Q: What chemical problem does this site pose?

A: The target, a PadR family transcriptional regulator from Methylococcaceae, offers helices and a loop where leucines and a tyrosine lie among amides and positive charges. A nanobody must cover the greasy parts while satisfying their polar neighbours. All structures and outcomes here are computed, not measured.

Q: The target sequence is: MTKPTQQKLVTLGDLEKFILLAILNNRNYCYGVEIKNNIKERIDKDISVGALYTTLDRLENKGLVKAELGEATEERGGRAKKYFQVTALGQKTLYASLREVAQMQTNSKPIAI

The starting nanobody, numbered sequentially along its chain, is: QVQLVESGGGLVQAGGSLRLSCAASGRTISDFTMGWFRQAPGKEREIVGAILPLGFARYYADSVRGRVTISRDYAQNTVYLQMNSLKPEDTAVYYCAALEDFLYDAALSPENYDYWGQGTQVTVSS

Predicted starting complex, target first:
């Protein structure tokens, strides 16, 4: 029996948002090093490898990211690397979160008292 | 119930630049994926690029990557396509399109877009 799919959106932490955006900035297909590089390039933050993969595991457990083994590289040992994609749920969750931030920043008409 | 009107097309020398505009009316474009497509004579319509809602992701086709930039002006409800280093093979009718969706893969296919402009001609002479 499959668990019901939750329609409610979870709250995203700041690093979770940056990682989801970084994956999307790499055509929604990338390896961890590309995520780290994108974040460094865009906002000048050096995310530790440990924090990156801990957060990626959390996102995967939430169903917001999926990870699969990619092609083995020609690097010594020939280890396949995990590649990451943002799921449809992950994109929905990210969009809702960014929309909330945008709405908080919108100038409102003065409220008459 | 979105109307899209492209402008800014014309004749330009190879190596030149053009900025296309897509003015939207009826609804604000902030919640739409906006796409730019082009169609050369005898060819199928192809994606040039797209910008997802709130600008949280952008896509550019390999044939134009590094030469084009998509941007929005929310105050004017307008999307732009800046094209640089133009080549004769960029000659086409350029279309603006809108999709009420936020999924990256949906943005890549013209059949998913609900609203289309009438197009603007870009001609790049050698």
């Amino acid at each position: 029996m499959t668990k019901p799919t939750q329609q409610k959106l979870v709250t995203l932490g700041d690093l979770e948002k940056f990682i989801l955006l970084a994956i999307l900035n790499n055509r929604n297909y990338c390896y961890g090093v590309e995520i780290k590089n994108n974040i460094k390039e865009r906002i000048d933050k050096d995310i530790s490898v440990g924090a990156l993969y801990t957060t990626l595991d959390r996102l995967e457990n939430k169903g917001l990211v999926k990870a699969e083994l990619g092609e083995a590289t020609e690097e010594r040992g020939g280890r396949a690397k995990k590649y990451f994609q943002v799921t449809a749920l992950g994109q929905k969750t990210l969009y809702a979160s960014l929309r909330e931030v945008a709405q908080m920043q919108t100038n409102s008409k003065p409220i008459a008292i | 119930q979105v109307q899209l009107v492209e402008s800014g097309g014309g004749l330009v020398q190879a190596g030149g630049s053009l900025r296309l505009s897509c003015a939207a009316s009826g609804r604000t474009i902030s919640d739409f994926t906006m796409g730019w497509f082009r169609q050369a004579p005898g060819k199928e319509r192809e994606i040039v690029g797209a910008i997802l809602p709130l600008g949280f992701a952008r896509y550019y086709a390999d044939s134009v990557r590094g030469r084009v930039t998509i941007s929005r002006d929310y105050a004017q409800n307008t999307v732009y396509l800046q094209m640089n280093s133009l080549k004769p093979e960029d000659t086409a009718v350029y279309y603006c399109a809108a999709l009420e969706d936020f999924l990256y893969d949906a943005a890549l296919s013209p059949e998913n877009y609900d609203y289309w402009g009438q197009g603007t001609q870009v001609t790049v002479s050698s």

Which direction does binding move with Y104->L, in the binder's CDR3?

A: Sharply downward, by prediction, against the starting design, our baseline. Y104 lies against target L24, R27 and N28 and makes a backbone hydrogen bond with Q91. With leucine no reliable pose emerges, suggesting that this spot needs a broad, flat side chain.

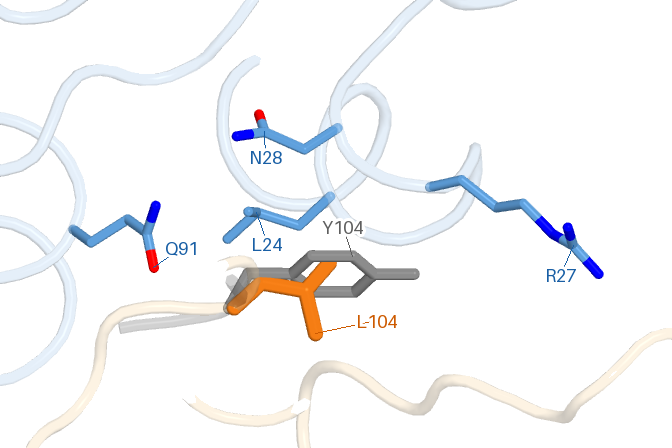
Y104->L beside target L24, R27, N28 and Q91, with the old side chain gray, the new one orange and target residues blue. Here and below, any dashes link polar atoms that lie close in one sampled model; some don't hold up in repeat predictions, and the text doesn't count them.

Q: Weaker or stronger: the binder with P53->N and Y59->W in CDR2?

A: Predicted much weaker. P53 rests on target Y95, and Y59 on target R27. Asparagine gives up proline's rigidity and tryptophan adds bulk, but the pose becomes uncertain and neither can be singled out.

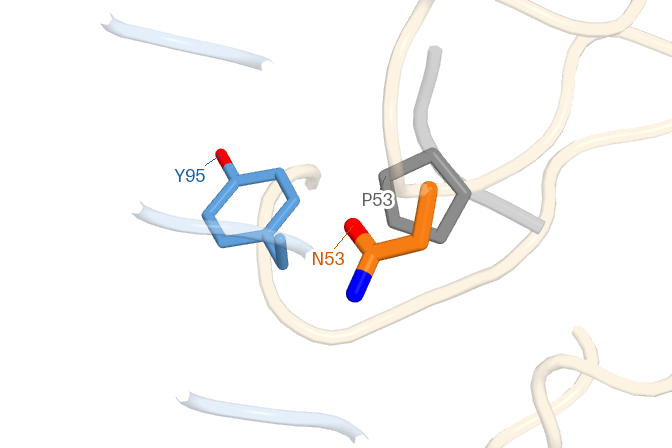
P53->N beside target Y95.

Q: How is the thermodynamic favourability of binding affected by F102->Y and Y104->H in CDR3?

A: It is predicted to fall steeply. F102 sits against target Q91, K92 and Y95. Both positions keep rings, yet no dependable pose remains. The added hydroxyl or the smaller, more polar histidine could be responsible.

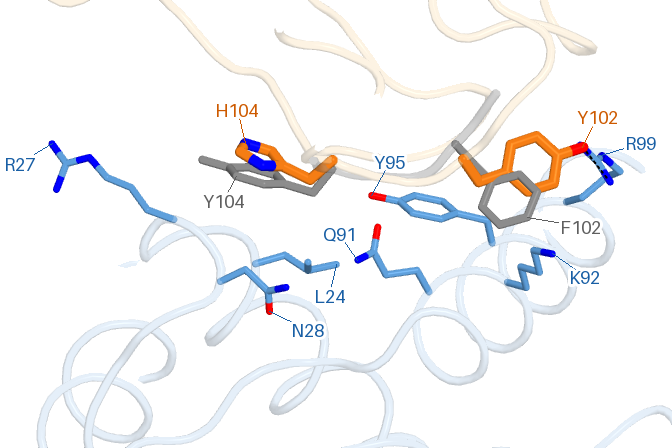
F102->Y and Y104->H near target R27, N28, Q91, K92 and Y95.

Q: Which way does binding move with Y59->E alone?

A: Downward, in the prediction. Glutamate might seem a natural partner for target R27, but no salt bridge can be read from the uncertain pose. That arginine already pairs with binder D62, so tyrosine's packing may be worth more than another charge.

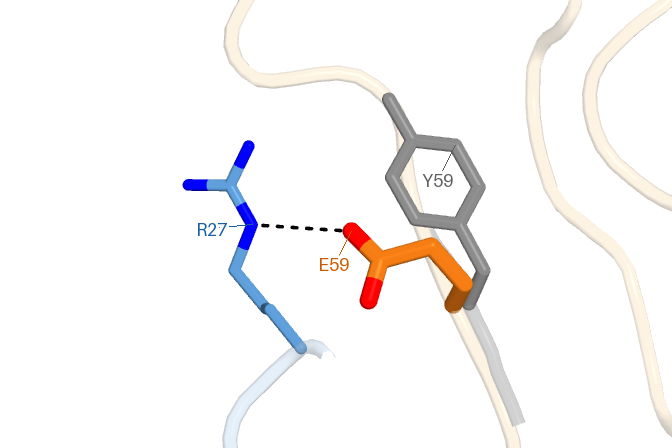
Y59->E beside target R27.

Q: Weaker or stronger with F102->Y and Y104->R?

A: Much weaker, as modelled, with no trustworthy pose. Arginine would put positive charge where Y104 meets target R27, a plausible repulsion, though the change at 102 clouds the cause.

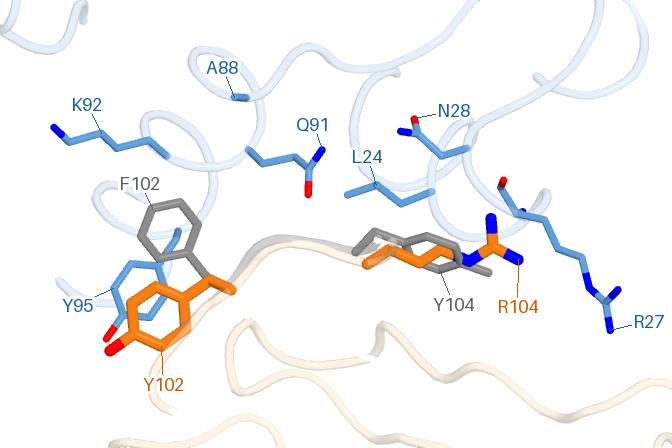
F102->Y and Y104->R, laid onto the baseline's pose, near target R27, N28, Q91 and Y95.

Q: How is favourability affected by R58->T in CDR2?

A: It is predicted to rise, and this becomes the baseline. R58 has no lasting target contact, whereas T58 makes a backbone hydrogen bond with target N25, and binder F56 now reaches target L21. A short, uncharged side chain probably lets this stretch settle closer.

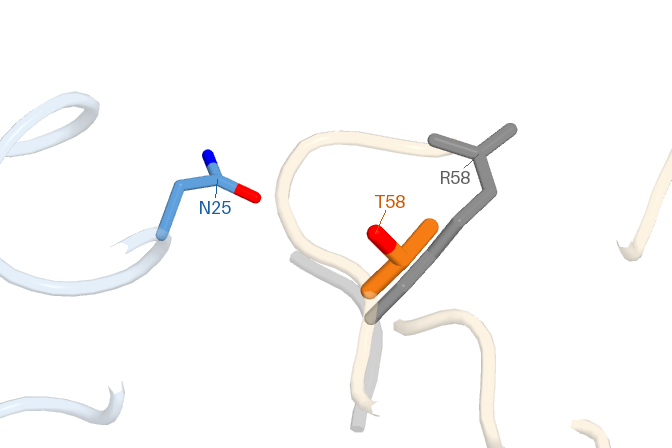
R58->T beside target N25.

Q: Where does binding move with F102->L and Y104->I?

A: Far downward, by prediction, and the pose is unresolved. Both side chains stay hydrophobic but lose the rings that meet target Y95 and R27, respectively. Greasiness alone seems insufficient for this pair.

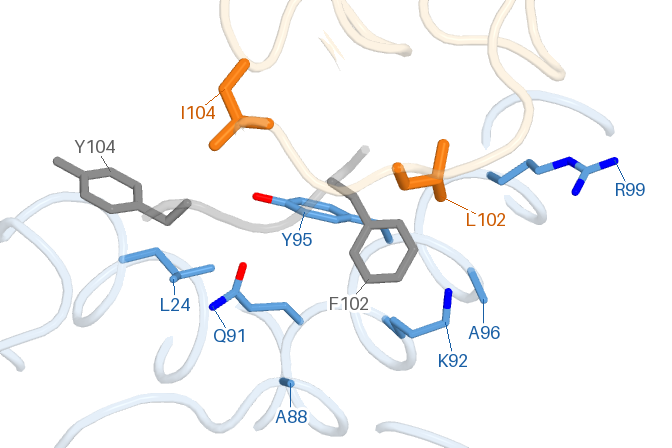
F102->L and Y104->I near target L24, Q91, K92 and Y95.

Q: Weaker or stronger with Y59->L and Y104->V?

A: Predicted much weaker, without a reliable pose. Both tyrosines touch target R27, whose flat guanidinium group generally suits aromatic neighbours. Losing them together may leave it poorly supported.

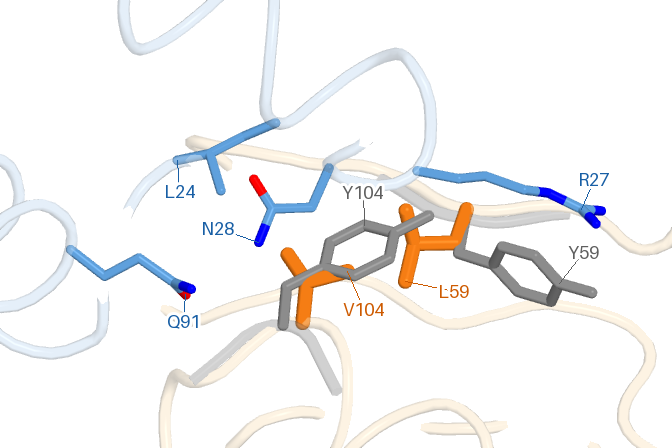
Y104->V and Y59->L near target L24, R27, N28 and Q91.

Q: What happens to favourability with L54->E and Y59->F in CDR2?

A: The computed drop is large. L54 nestles against target Y95, L98 and R99. Putting a charge into that partly greasy patch looks costlier than removing a hydroxyl at 59, but the paired changes and uncertain pose leave that unproven.

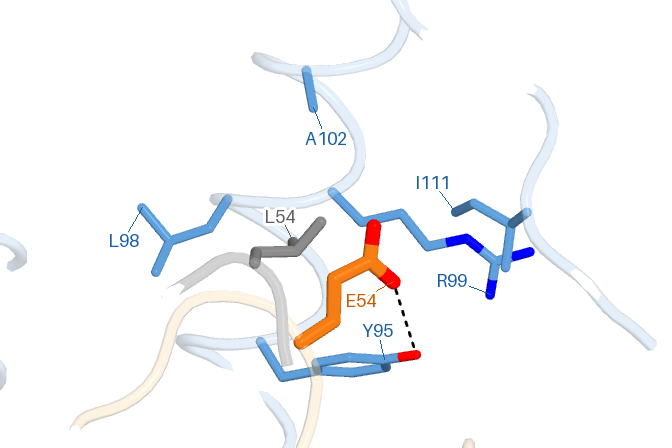
L54->E near target Y95, L98 and R99.

Q: Which direction does binding take with F56->W in CDR2 and L103->Y in CDR3?

A: Steeply downward, as modelled. In the baseline, F56 fits among target L21, L24, L94, Y95 and L98, while L103 touches target A88 and Q91. Either larger replacement could crowd its spot, and no clear pose survives to show which.

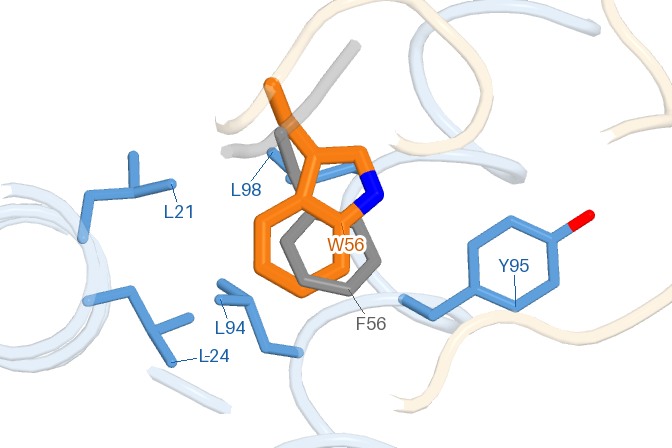
F56->W among target L21, L24, L94, Y95 and L98.

Q: Weaker or stronger with S30->T in CDR1 and D105->E in CDR3?

A: Predicted stronger, and both are carried forward. D105 has no stable target contact, but the longer glutamate hydrogen-bonds to target N28 and Q91. S30 only grazes target Y95 and T30 holds no contact, although neighbouring binder D31 recovers the hydrogen bond to Y95 seen at the start. Glutamate's reach is the likelier explanation, though it is not tested alone.

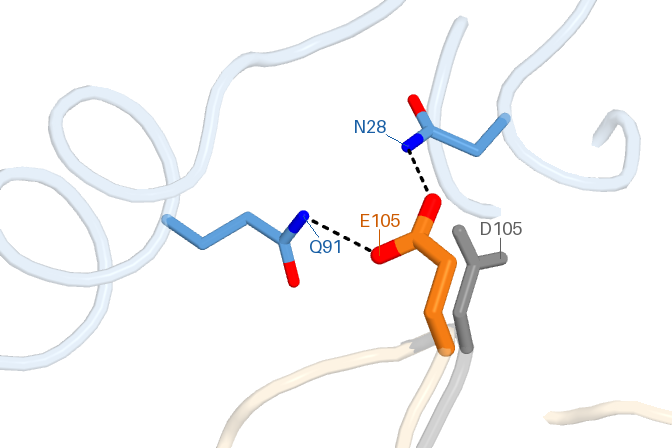
D105->E beside target N28 and Q91.

Q: How does favourability respond to L103->R and E105->S?

A: It falls greatly, by prediction. Arginine loses leucine's packing against target A88 and just brushes Q91, while serine, presumably too short, drops the bonds to target N28 and Q91. Binder F56 and T58 also lose their backbone hydrogen bonds with target N25, so the disturbance reaches CDR2.

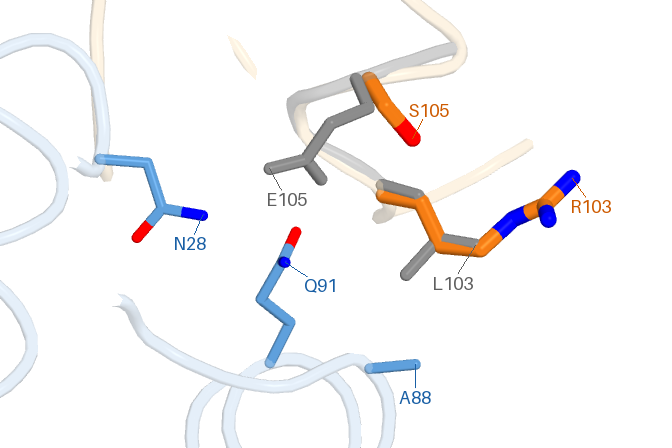
L103->R and E105->S near target N28, A88 and Q91.

Q: Which way does binding go with L54->A and, in CDR3, E100->L?

A: Far downward, in the model. Alanine keeps target L98 but no longer reaches Y95 or R99. Binder D31 gains packing against R99, yet the backbone bonds to target N25 disappear. Position 100 has no persistent target contact either way, so the lost leucine is the more visible suspect.

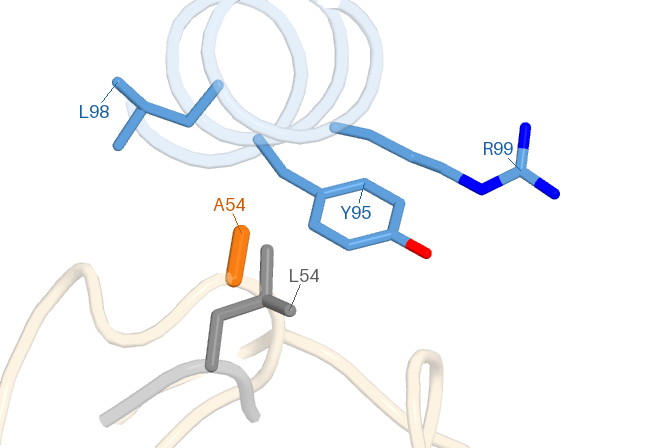
L54->A near target Y95, L98 and R99.

Q: Weaker or stronger with A57->V in CDR2 and Y104->F?

A: Predicted stronger, giving a new baseline. Valine keeps alanine's contact with target L24 and offers more nonpolar surface. F104 retains target R27, N28 and the backbone bond with Q91, so the hydroxyl seems dispensable. However, F104 leaves target L24, and binder F56 leaves both L24 and Y95. The contacts do not readily explain the gain, and neither change can claim it alone.

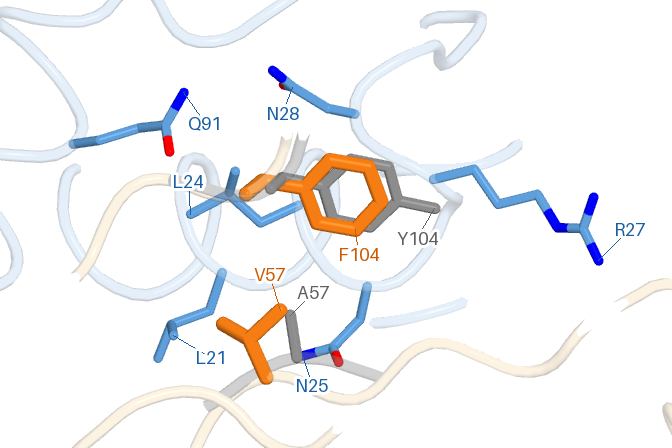
Y104->F and A57->V near target L24, R27, N28 and Q91.

Q: How is favourability affected by V57->F and F102->K?

A: It is predicted to drop heavily. F57 still touches target L24, but K102 keeps only target Y95, losing Q91 and K92, whose charge may repel it. Binder L54 picks up target P110, while the hydrogen bonds to target Y95 and N25 vanish. Bulk at 57 could also contribute.

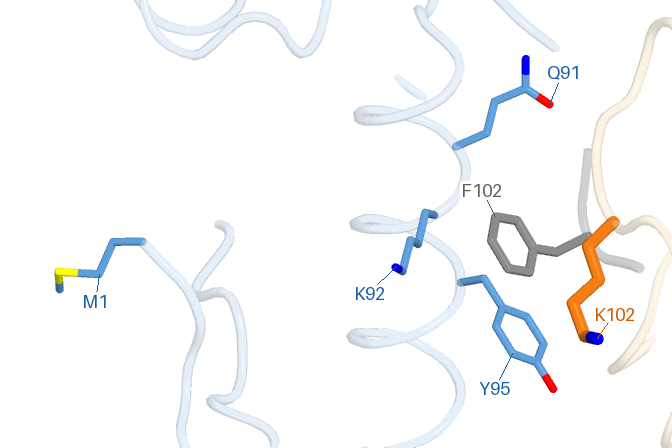
F102->K near target Q91, K92 and Y95.

Q: Where does binding move with G26->V in CDR1 and F56->Y?

A: Downward, by prediction. Binder position 26 makes no lasting target contact before or after. Y56 keeps target L21 and L98 and adds L94, but the backbone bonds from positions 56 and 58 to target N25 are lost. A hydroxyl may sit badly among leucines, though replacing glycine could also strain CDR1.

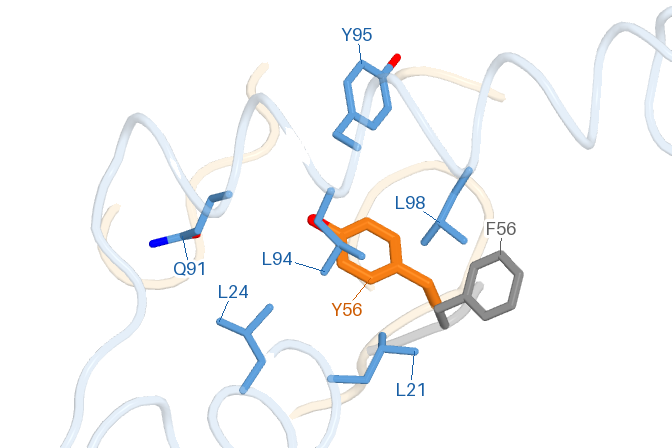
F56->Y near target L21, L24, L94, Y95 and L98.

Q: Which design comes out best overall?

A: The one carrying S30->T, A57->V, R58->T, Y104->F and D105->E. Its predicted binding is far better than the start's, and its modelled interface is confident.

Its sequence is: QVQLVESGGGLVQAGGSLRLSCAASGRTITDFTMGWFRQAPGKEREIVGAILPLGFVTYYADSVRGRVTISRDYAQNTVYLQMNSLKPEDTAVYYCAALEDFLFEAALSPENYDYWGQGTQVTVSS

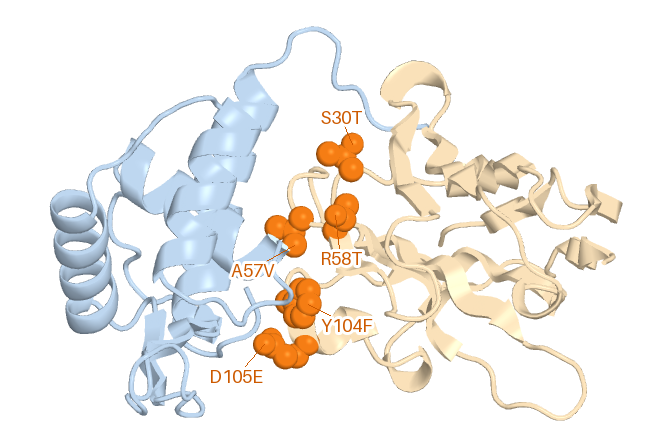
The whole final complex, with the target pale blue, the binder pale orange and side chains that differ from the start as orange spheres.

Q: What does this target want from a binder?

A: The predictions favor nonpolar CDR2 side chains against the target's helices: L54 at Y95, L98 and R99, F56 at L21 and L98, and V57 at L24. A short residue at binder position 58 suits backbone bonding with target N25. They favor six-membered aromatic rings at binder positions 59 and 104 around target R27, and F102 and L103 near target Q91. Polar support comes from binder D31 at target Y95 and R99, binder D62 at target R27, and a glutamate at 105 long enough to reach target N28 and Q91.

The clearest things to avoid are leucine at binder position 104 and glutamate at 59. Paired changes also argue, less directly, against charges at 54, 102, 103 or 104, shrinking 54 or 105, and enlarging 56.